Scientist: The binder covers a mostly helical patch of the ribonuclease P protein component from Alteromonadales. It is a nanobody, and residues are numbered sequentially along each chain.

Target: MGENSFSRELRLLTPTHFEFVFKNATPAVSPNLTLLARHNDSPNPRLGITVAKKRVKKAHDRNRIKRIVRESFRNHQQSLPNIDIVVVGKSGLDKLSNQELFLVLSKLWKKLAKRCEKSQ

Starting binder: EVQLVESGGGLVQPGGSLRLSCAASGFTISDDVMAWFRQAPGKEREFVAESFDPNRNYYGASVVGRFTMSRDDSKNTVYLQMNSLRAEDTAVYYCAAATISSSDGTSIYWGQGTLVTVSS

Co-folded model of the target and the binder:
């Protein structure tokens, strides 16, 4: 694990982590993925990803999507408040190119950060 | 009609500098995410830089510390200052934008590209 890698402390790993966010989430929505976030008590933002097999059928597409989401999160973590974020993949997400997905995520991080600042 | 028009590409020696411009028309860049990608021959398009807001930019690992992105909202234009250029920076450079409509639609726009060649 390098100094710029996506460490376990930045991940939502358990059903309890995901349930925490789902109970009182601030959303940022697009046609193919939704971000849900909730303020945490940690010194950093944290990320969970759910891309259901029924939404994105091929495993290599799910793995590609997760990789890009993690890379985008790592790049933007300095611009995010201390929130737990769940990325929820929706139907058609596999049709976005790597570049399109990266651009959509960037816009959604911006939208989410702005909404979470206002809710404080 | 949305257009992104890149300019400023050319031939430069290793260690040299170039400044790319991307003029936008048909939309206002002030609240949008603007980005630069590049495509070297035989390779996939690679993320280079993103203007998240007027004060925050993000860079690909291969260019961080050497490239600087900026924006001039009054001219509806973004820039990429490329310093300490290397042969591996040779590529067609593309400007890109993502917008999210009021109906949660997402539109991705690409410029035509400008060629940068780094060669001794």
């Amino acid at each position: 694990m390098g100094e710029n890698s996506f460490s376990r402390e930045l991940r939502l790993l358990t059903p309890t982590h995901f349930e925490f966010v789902f109970k009182n989430a601030t959303p940022a929505v697009s046609p193919n993925l939704t971000l849900l976030a909730r303020h945490n008590d940690s010194p950093n933002p944290r990320l969970g990803i759910t891309v259901a097999k029924k939404r994105v059928k091929k495993a290599h597409d799910r793995n590609r999507i997760k990789r890009i989401v993690r890379e985008s999160f790592r790049n933007h973590q300095q611009s995010l408040p201390n929130i737990d974020i769940v990325v929820v993949g929706k139907s058609g997400l596999d049709k976005l190119s790597n570049q399109e997905l990266f651009l959509v995520l960037s816009k959604l991080w911006k939208k989410l950060a702005k909404r979470c600042e206002k809710s404080q | 009609e949305v257009q992104l028009v890149e300019s400023g590409g050319g031939l430069v020696q290793p260690g040299g500098s170039l400044r790319l411009s991307c003029a936008a028309s048909g939309f206002t860049i002030s609240d949008d995410v603007m980005a630069w990608f590049r495509q070297a021959p035989g390779k996939e398009r690679e993320f280079v830089a993103e203007s998240f807001d007027p004060n925050r930019n993000y860079y690909g690992a291969s260019v961080v510390g050497r490239f600087t992105m900026s924006r001039d909202d009054s001219k509806n234009t973004v820039y990429l200052q490329m310093n300490s250029l290397r042969a591996e920076d040779t590529a067609v450079y593309y400007c890109a934008a993502a917008t999210i409509s009021s109906s949660d639609g997402t539109s991705i726009y690409w410029g035509q590209g400008t060629l940068v060649t780094v060669s001794s």

Colleague: All structures and outcomes here are computed, with nothing measured at the bench.

Scientist: The binder's Ala98, in CDR3, rests against the target's Leu103. How would A98Q change engagement?

Colleague: Predicted engagement weakens sharply, and the model cannot place the binder reliably. Glutamine is probably too long and polar for that spot.

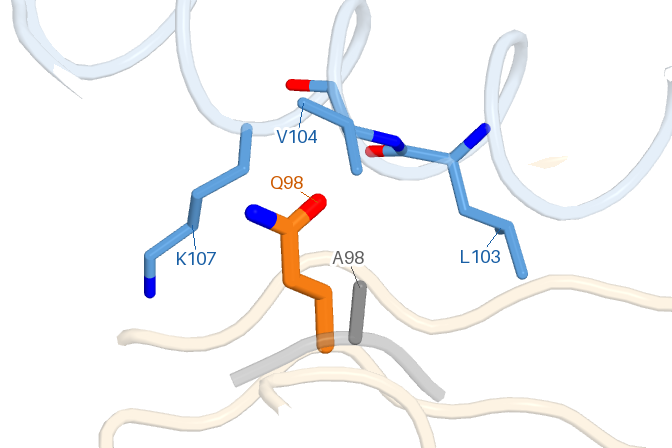
A98Q beside target Leu103, Val104 and Lys107, with the old side chain gray, the new one orange and target residues blue. Each close-up shows one of several predicted models, with close polar atoms joined by dashes; the discussion ignores those that don't recur across predictions.

Scientist: Which direction does binding move with D53N+N57A+A98G+I108N? In CDR2, Asp53 grazes target Lys110 and Asn57 has no lasting contact. In CDR3, Ala98 and Ile108 meet target Leu103, and Ile108 also meets Glu100.

Colleague: Steeply downward in the prediction, with no dependable binding position. Losing greasy contact around Leu103 may matter, but the four mutations can't be separated.

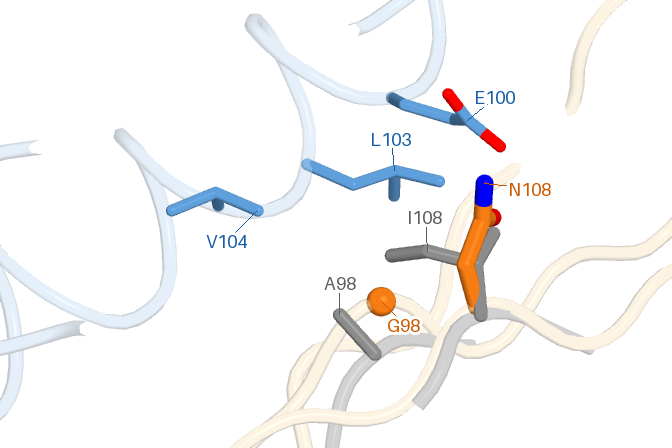
I108N and A98G, overlaid on the parent's pose, near target Glu100, Leu103 and Val104.

Scientist: Suppose we swap in I108F, at that same contact with Glu100 and Leu103. Is that an upgrade?

Colleague: Yes, a predicted upgrade, and this becomes the parent sequence. Phenylalanine keeps both contacts and reaches the target's Leu96 and Val104, so its ring probably covers more hydrophobic surface. The binder's Thr106 also gains a hydrogen bond to target Asn32.

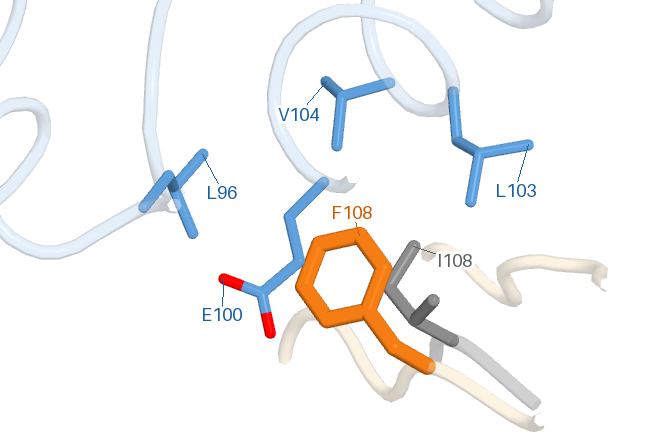
I108F among target Leu96, Glu100, Leu103 and Val104.

Scientist: I'm worried T106V might wreck binding, since this CDR3 threonine makes that bond to Asn32. Should I be?

Colleague: No, predicted binding improves, and T106V joins the parent sequence. Valine gives up the bond and sits against the target's Pro31. A nonpolar group seems to suit the proline ring.

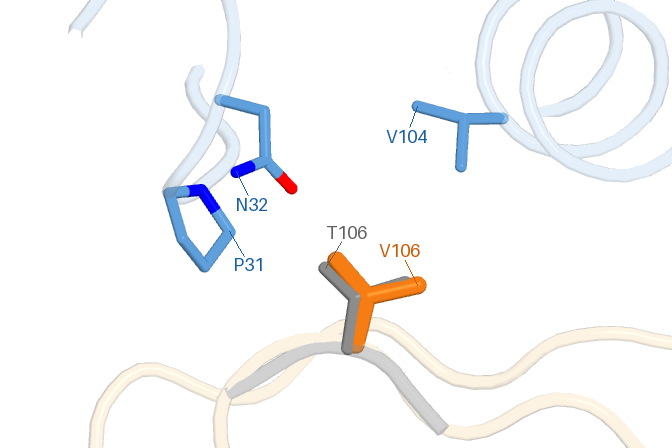
T106V near target Pro31, Asn32 and Val104.

Scientist: Could F108I boost binding? The binder's Phe108 currently spans target Leu96, Glu100, Leu103 and Val104.

Colleague: No, it is predicted to reduce binding a great deal. Isoleucine holds only Leu103, and the binder's Val106 shifts from target Pro31 to Val104. The ring may help seat the surrounding loop too.

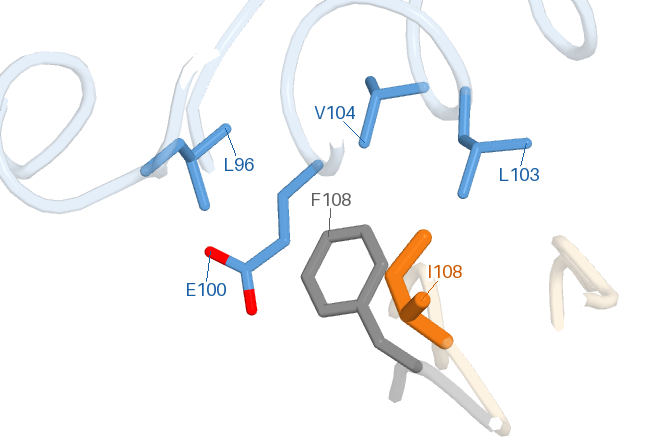
F108I with target Leu96, Glu100, Leu103 and Val104.

Scientist: Is D53N alone likely to make the binder stickier? Asp53 only brushes the target's Lys110.

Colleague: No, predicted binding is about the same, so the parent sequence stays. Asparagine brushes that lysine too, which suggests the charge here contributes little.

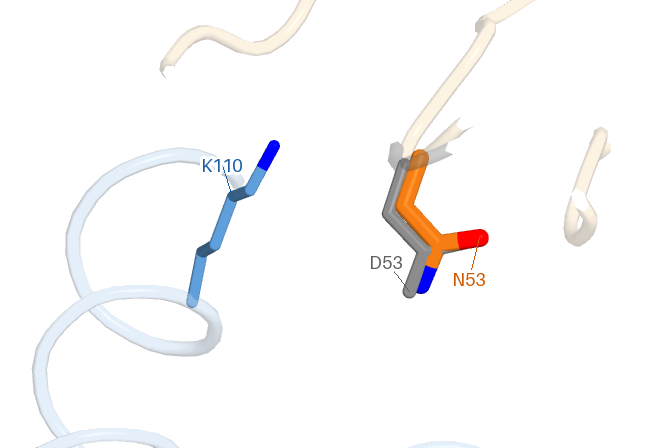
D53N near target Lys110.

Scientist: Asp31, in the binder's CDR1, also skims target Lys110. What would D31E do to engagement?

Colleague: It weakens modelled engagement. Glutamate keeps the charge but makes only glancing contact with the target's Lys107 and Lys110. The contacts don't explain the loss.

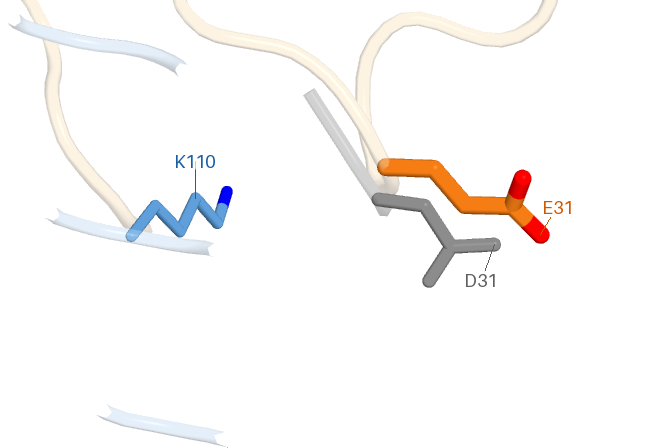
D31E near target Lys110.

Scientist: Phe52, in CDR2, lies against target His76, Ser79, Trp109 and Lys110, with a backbone hydrogen bond to the last. Which way does binding go with F52R?

Colleague: Far downward, by prediction, and no trustworthy pose emerges. Arginine removes a well-surrounded aromatic ring and brings positive charge near Lys110, either of which could hurt.

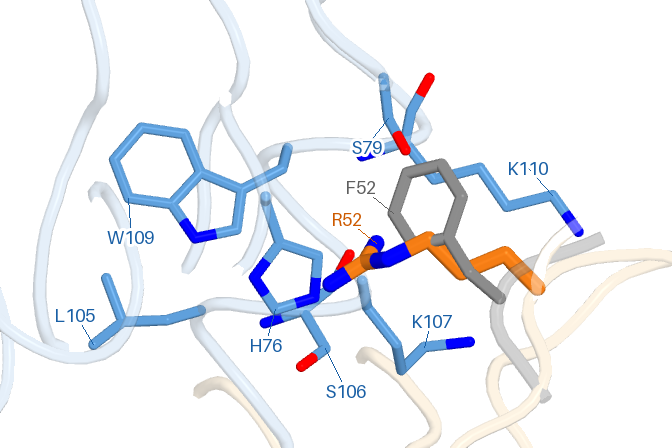
F52R, overlaid on the parent's pose, with target His76, Ser79, Trp109, Lys110 and neighbors.

Scientist: Would D31E+D32W+Y58Q+A97L be an upgrade? Asp31 skims target Lys110, while Asp32 has a salt bridge to Lys107 and a backbone bond to Lys110. Tyr58, in CDR2, touches target Asn75 and His76 and hydrogen-bonds to Ser79. Ala97, in CDR3, grazes Leu103.

Colleague: No, a large predicted downgrade, leaving the binder's placement uncertain. D31E already hurts alone, and removing both the salt bridge and the tyrosine plausibly adds to that, though their shares are unknown.

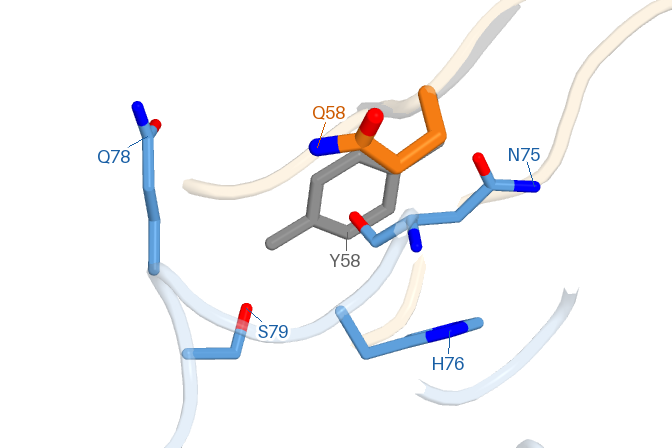
Y58Q, overlaid on the parent's pose, near target Asn75, His76, Gln78 and Ser79.

Scientist: Should I worry about D32N? It alters only the CDR1 aspartate that pairs with target Lys107 and bonds to Lys110.

Colleague: Yes, binding is predicted to worsen greatly. Asparagine keeps a hydrogen bond to Lys107, but the salt bridge and the Lys110 bond disappear. The two side chains are similar in shape, so charge appears to be what counts.

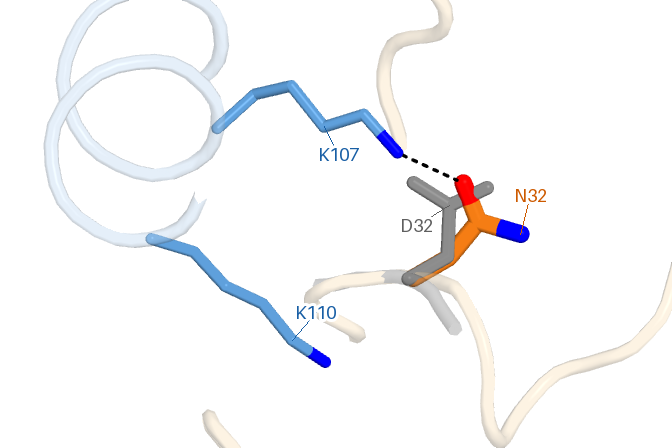
D32N beside target Lys107 and Lys110.

Scientist: Could V33S+F52W+D104N+G105T boost binding? Val33, in CDR1, touches target Ser106 and Lys107, and Phe52 sits among His76, Ser79, Trp109 and Lys110. In CDR3, Asp104 has no persistent contact and Gly105 grazes target Pro31.

Colleague: Yes, it is predicted to, and all four enter the parent sequence. Trp52 keeps the phenylalanine's contacts and adds a hydrogen bond to target Ser106, while Asn104 settles against target Ser30 and Pro31. Ser33 and Thr105 touch only lightly. Both new contacts could help, but no single mutation can be credited.

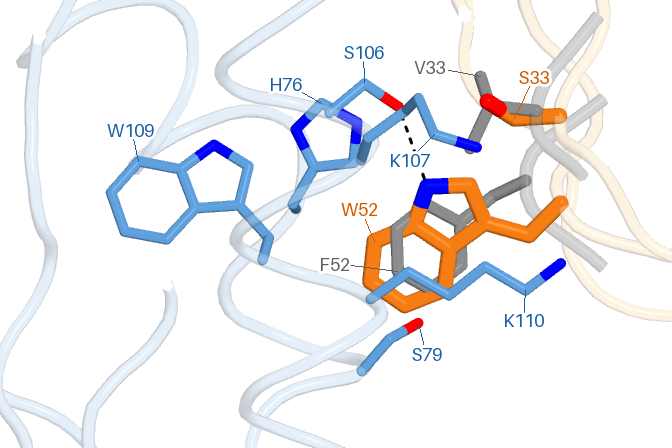
F52W and V33S with target His76, Ser79, Ser106, Lys107, Trp109 and Lys110.

Scientist: Is S30D+D32N+W52F+N104G likely to make it stickier? The binder's Ser30, in CDR1, has no regular partner. Asp32 pairs with Lys107, Trp52 bonds to Ser106 from its pocket, and Asn104 meets the target's Ser30 and Pro31.

Colleague: No, it is expected to be much less sticky. The salt bridge becomes a hydrogen bond, Phe52 lacks the Ser106 and Trp109 contacts, Gly104 hardly reaches the loop, and Asp30 finds no partner. D32N could account for much of this, given its effect alone.

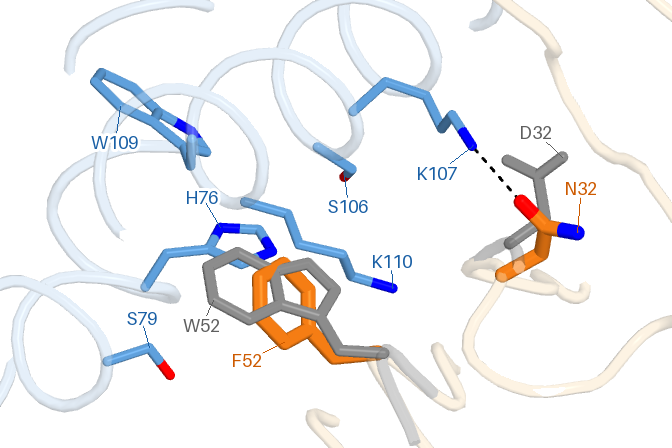
W52F and D32N with target His76, Ser79, Ser106, Lys107, Trp109 and Lys110.

Scientist: The binder's Val106 leans on target Pro31. How would V106R change engagement?

Colleague: Predicted engagement weakens, although arginine keeps Pro31, reaches target Val104 and hydrogen-bonds to Asn32. The contacts alone don't account for that. Placing a charge against nonpolar residues may cost more than the bond returns.

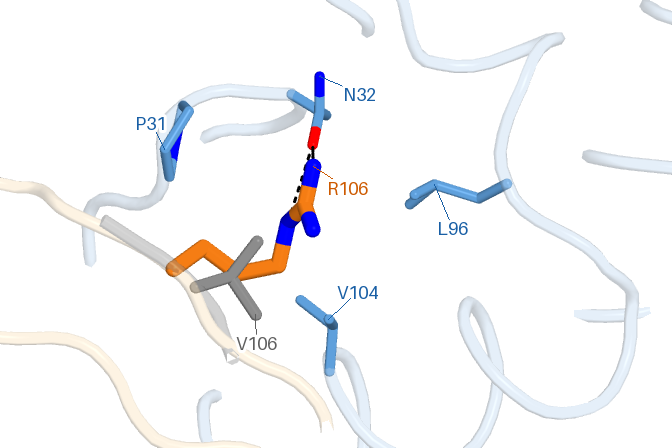
V106R near target Pro31, Asn32, Leu96 and Val104.

Scientist: Where does binding move with D31N+A97G+V106L+F108V? Asp31 and Ala97 graze target Lys110 and Leu103 respectively, Val106 meets Pro31, and Phe108 covers Leu96, Glu100, Leu103 and Val104.

Colleague: It stays roughly flat in the prediction, and the parent sequence is kept. Val108 touches only Glu100, but Leu106 reaches both Pro31 and Val104, and Asn31 gains a backbone bond to Lys110. Gly97 still grazes Leu103. Gains may offset losses, so the ring at 108 seems replaceable in some combinations.

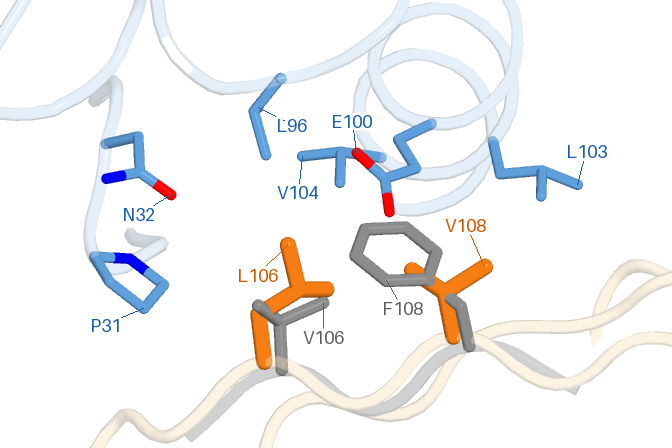
F108V and V106L with target Pro31, Asn32, Leu96, Glu100, Leu103 and Val104.

Scientist: Glu50, in CDR2, hydrogen-bonds to target His76 and Ser106. Would swapping in E50K be an upgrade?

Colleague: No, a severe downgrade in the model. Lysine touches both residues but bonds to neither, and the binder's Trp52 loses its Ser106 bond too. This spot probably needs a hydrogen-bond acceptor, which lysine's charged tip cannot be.

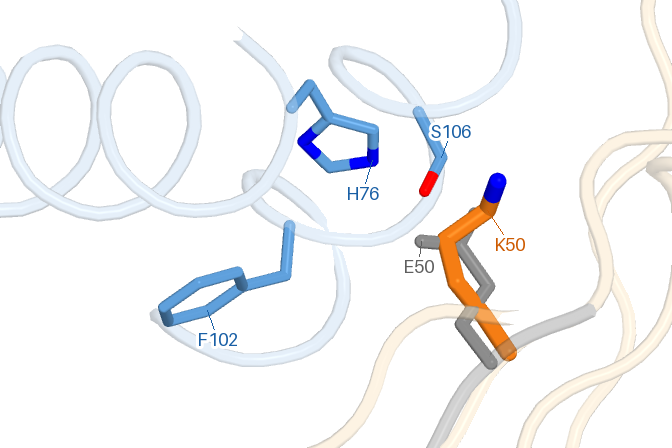
E50K near target His76, Phe102 and Ser106.

Scientist: Ile100, in CDR3, lies along the target's Lys107. Should I fear for binding with I100G?

Colleague: Yes, it is predicted to worsen. Glycine scarcely touches Lys107, and the binder's Asn104 loses target Ser30 and Pro31, despite new contacts elsewhere. Isoleucine likely covers the lysine's hydrocarbon stem and steadies the loop.

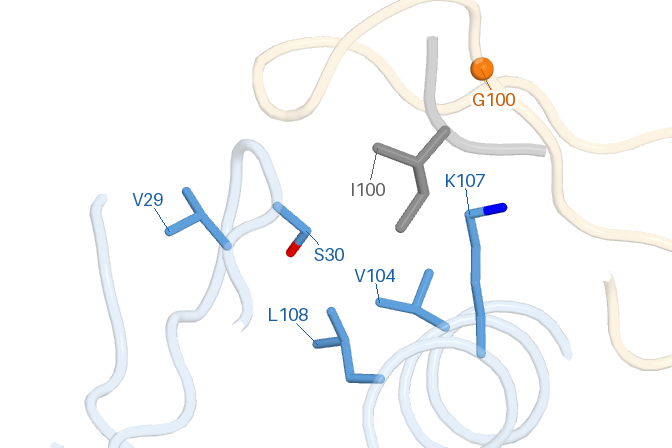
I100G with target Val29, Ser30, Val104, Lys107 and Leu108.

Scientist: Which design comes out best overall?

Colleague: The one carrying V33S+F52W+D104N+G105T+T106V+I108F. Its predicted binding is far better than the starting binder's, and its interface is modelled with confidence.

Final binder: EVQLVESGGGLVQPGGSLRLSCAASGFTISDDSMAWFRQAPGKEREFVAESWDPNRNYYGASVVGRFTMSRDDSKNTVYLQMNSLRAEDTAVYYCAAATISSSNTVSFYWGQGTLVTVSS

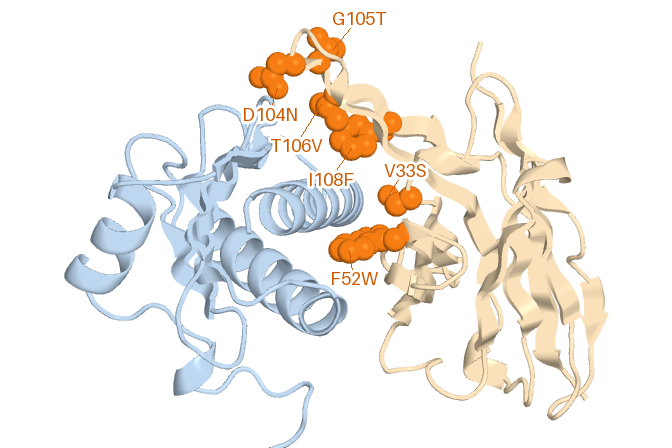
The final complex, with the target pale blue, the binder pale orange and side chains that differ from the start as orange spheres.

Scientist: So what does this target want from a binder?

Colleague: The predictions favor hydrophobic cover around the target's Leu103. On the binder, that means a small alanine at 98 and preferably phenylalanine at 108. Framework residues Phe37, Arg45, Phe47 and Trp110 meet the same helix, though none is varied here. Isoleucine at 100 suits target Lys107, and a nonpolar residue at 106 suits Pro31.

They also favor an aspartate at binder position 32 to pair with Lys107, a glutamate at 50 to bond with His76 and Ser106, and an aromatic ring at 52, tryptophan in the best design. The binder's Tyr58 and Asn104 add contacts, but neither is tested alone.

The changes they disfavor are neutralizing position 32, putting positive charge at 50, 52 or 106, lengthening 31 to glutamate, placing glutamine at 98, and stripping bulk from 100 or, without other changes, from 108.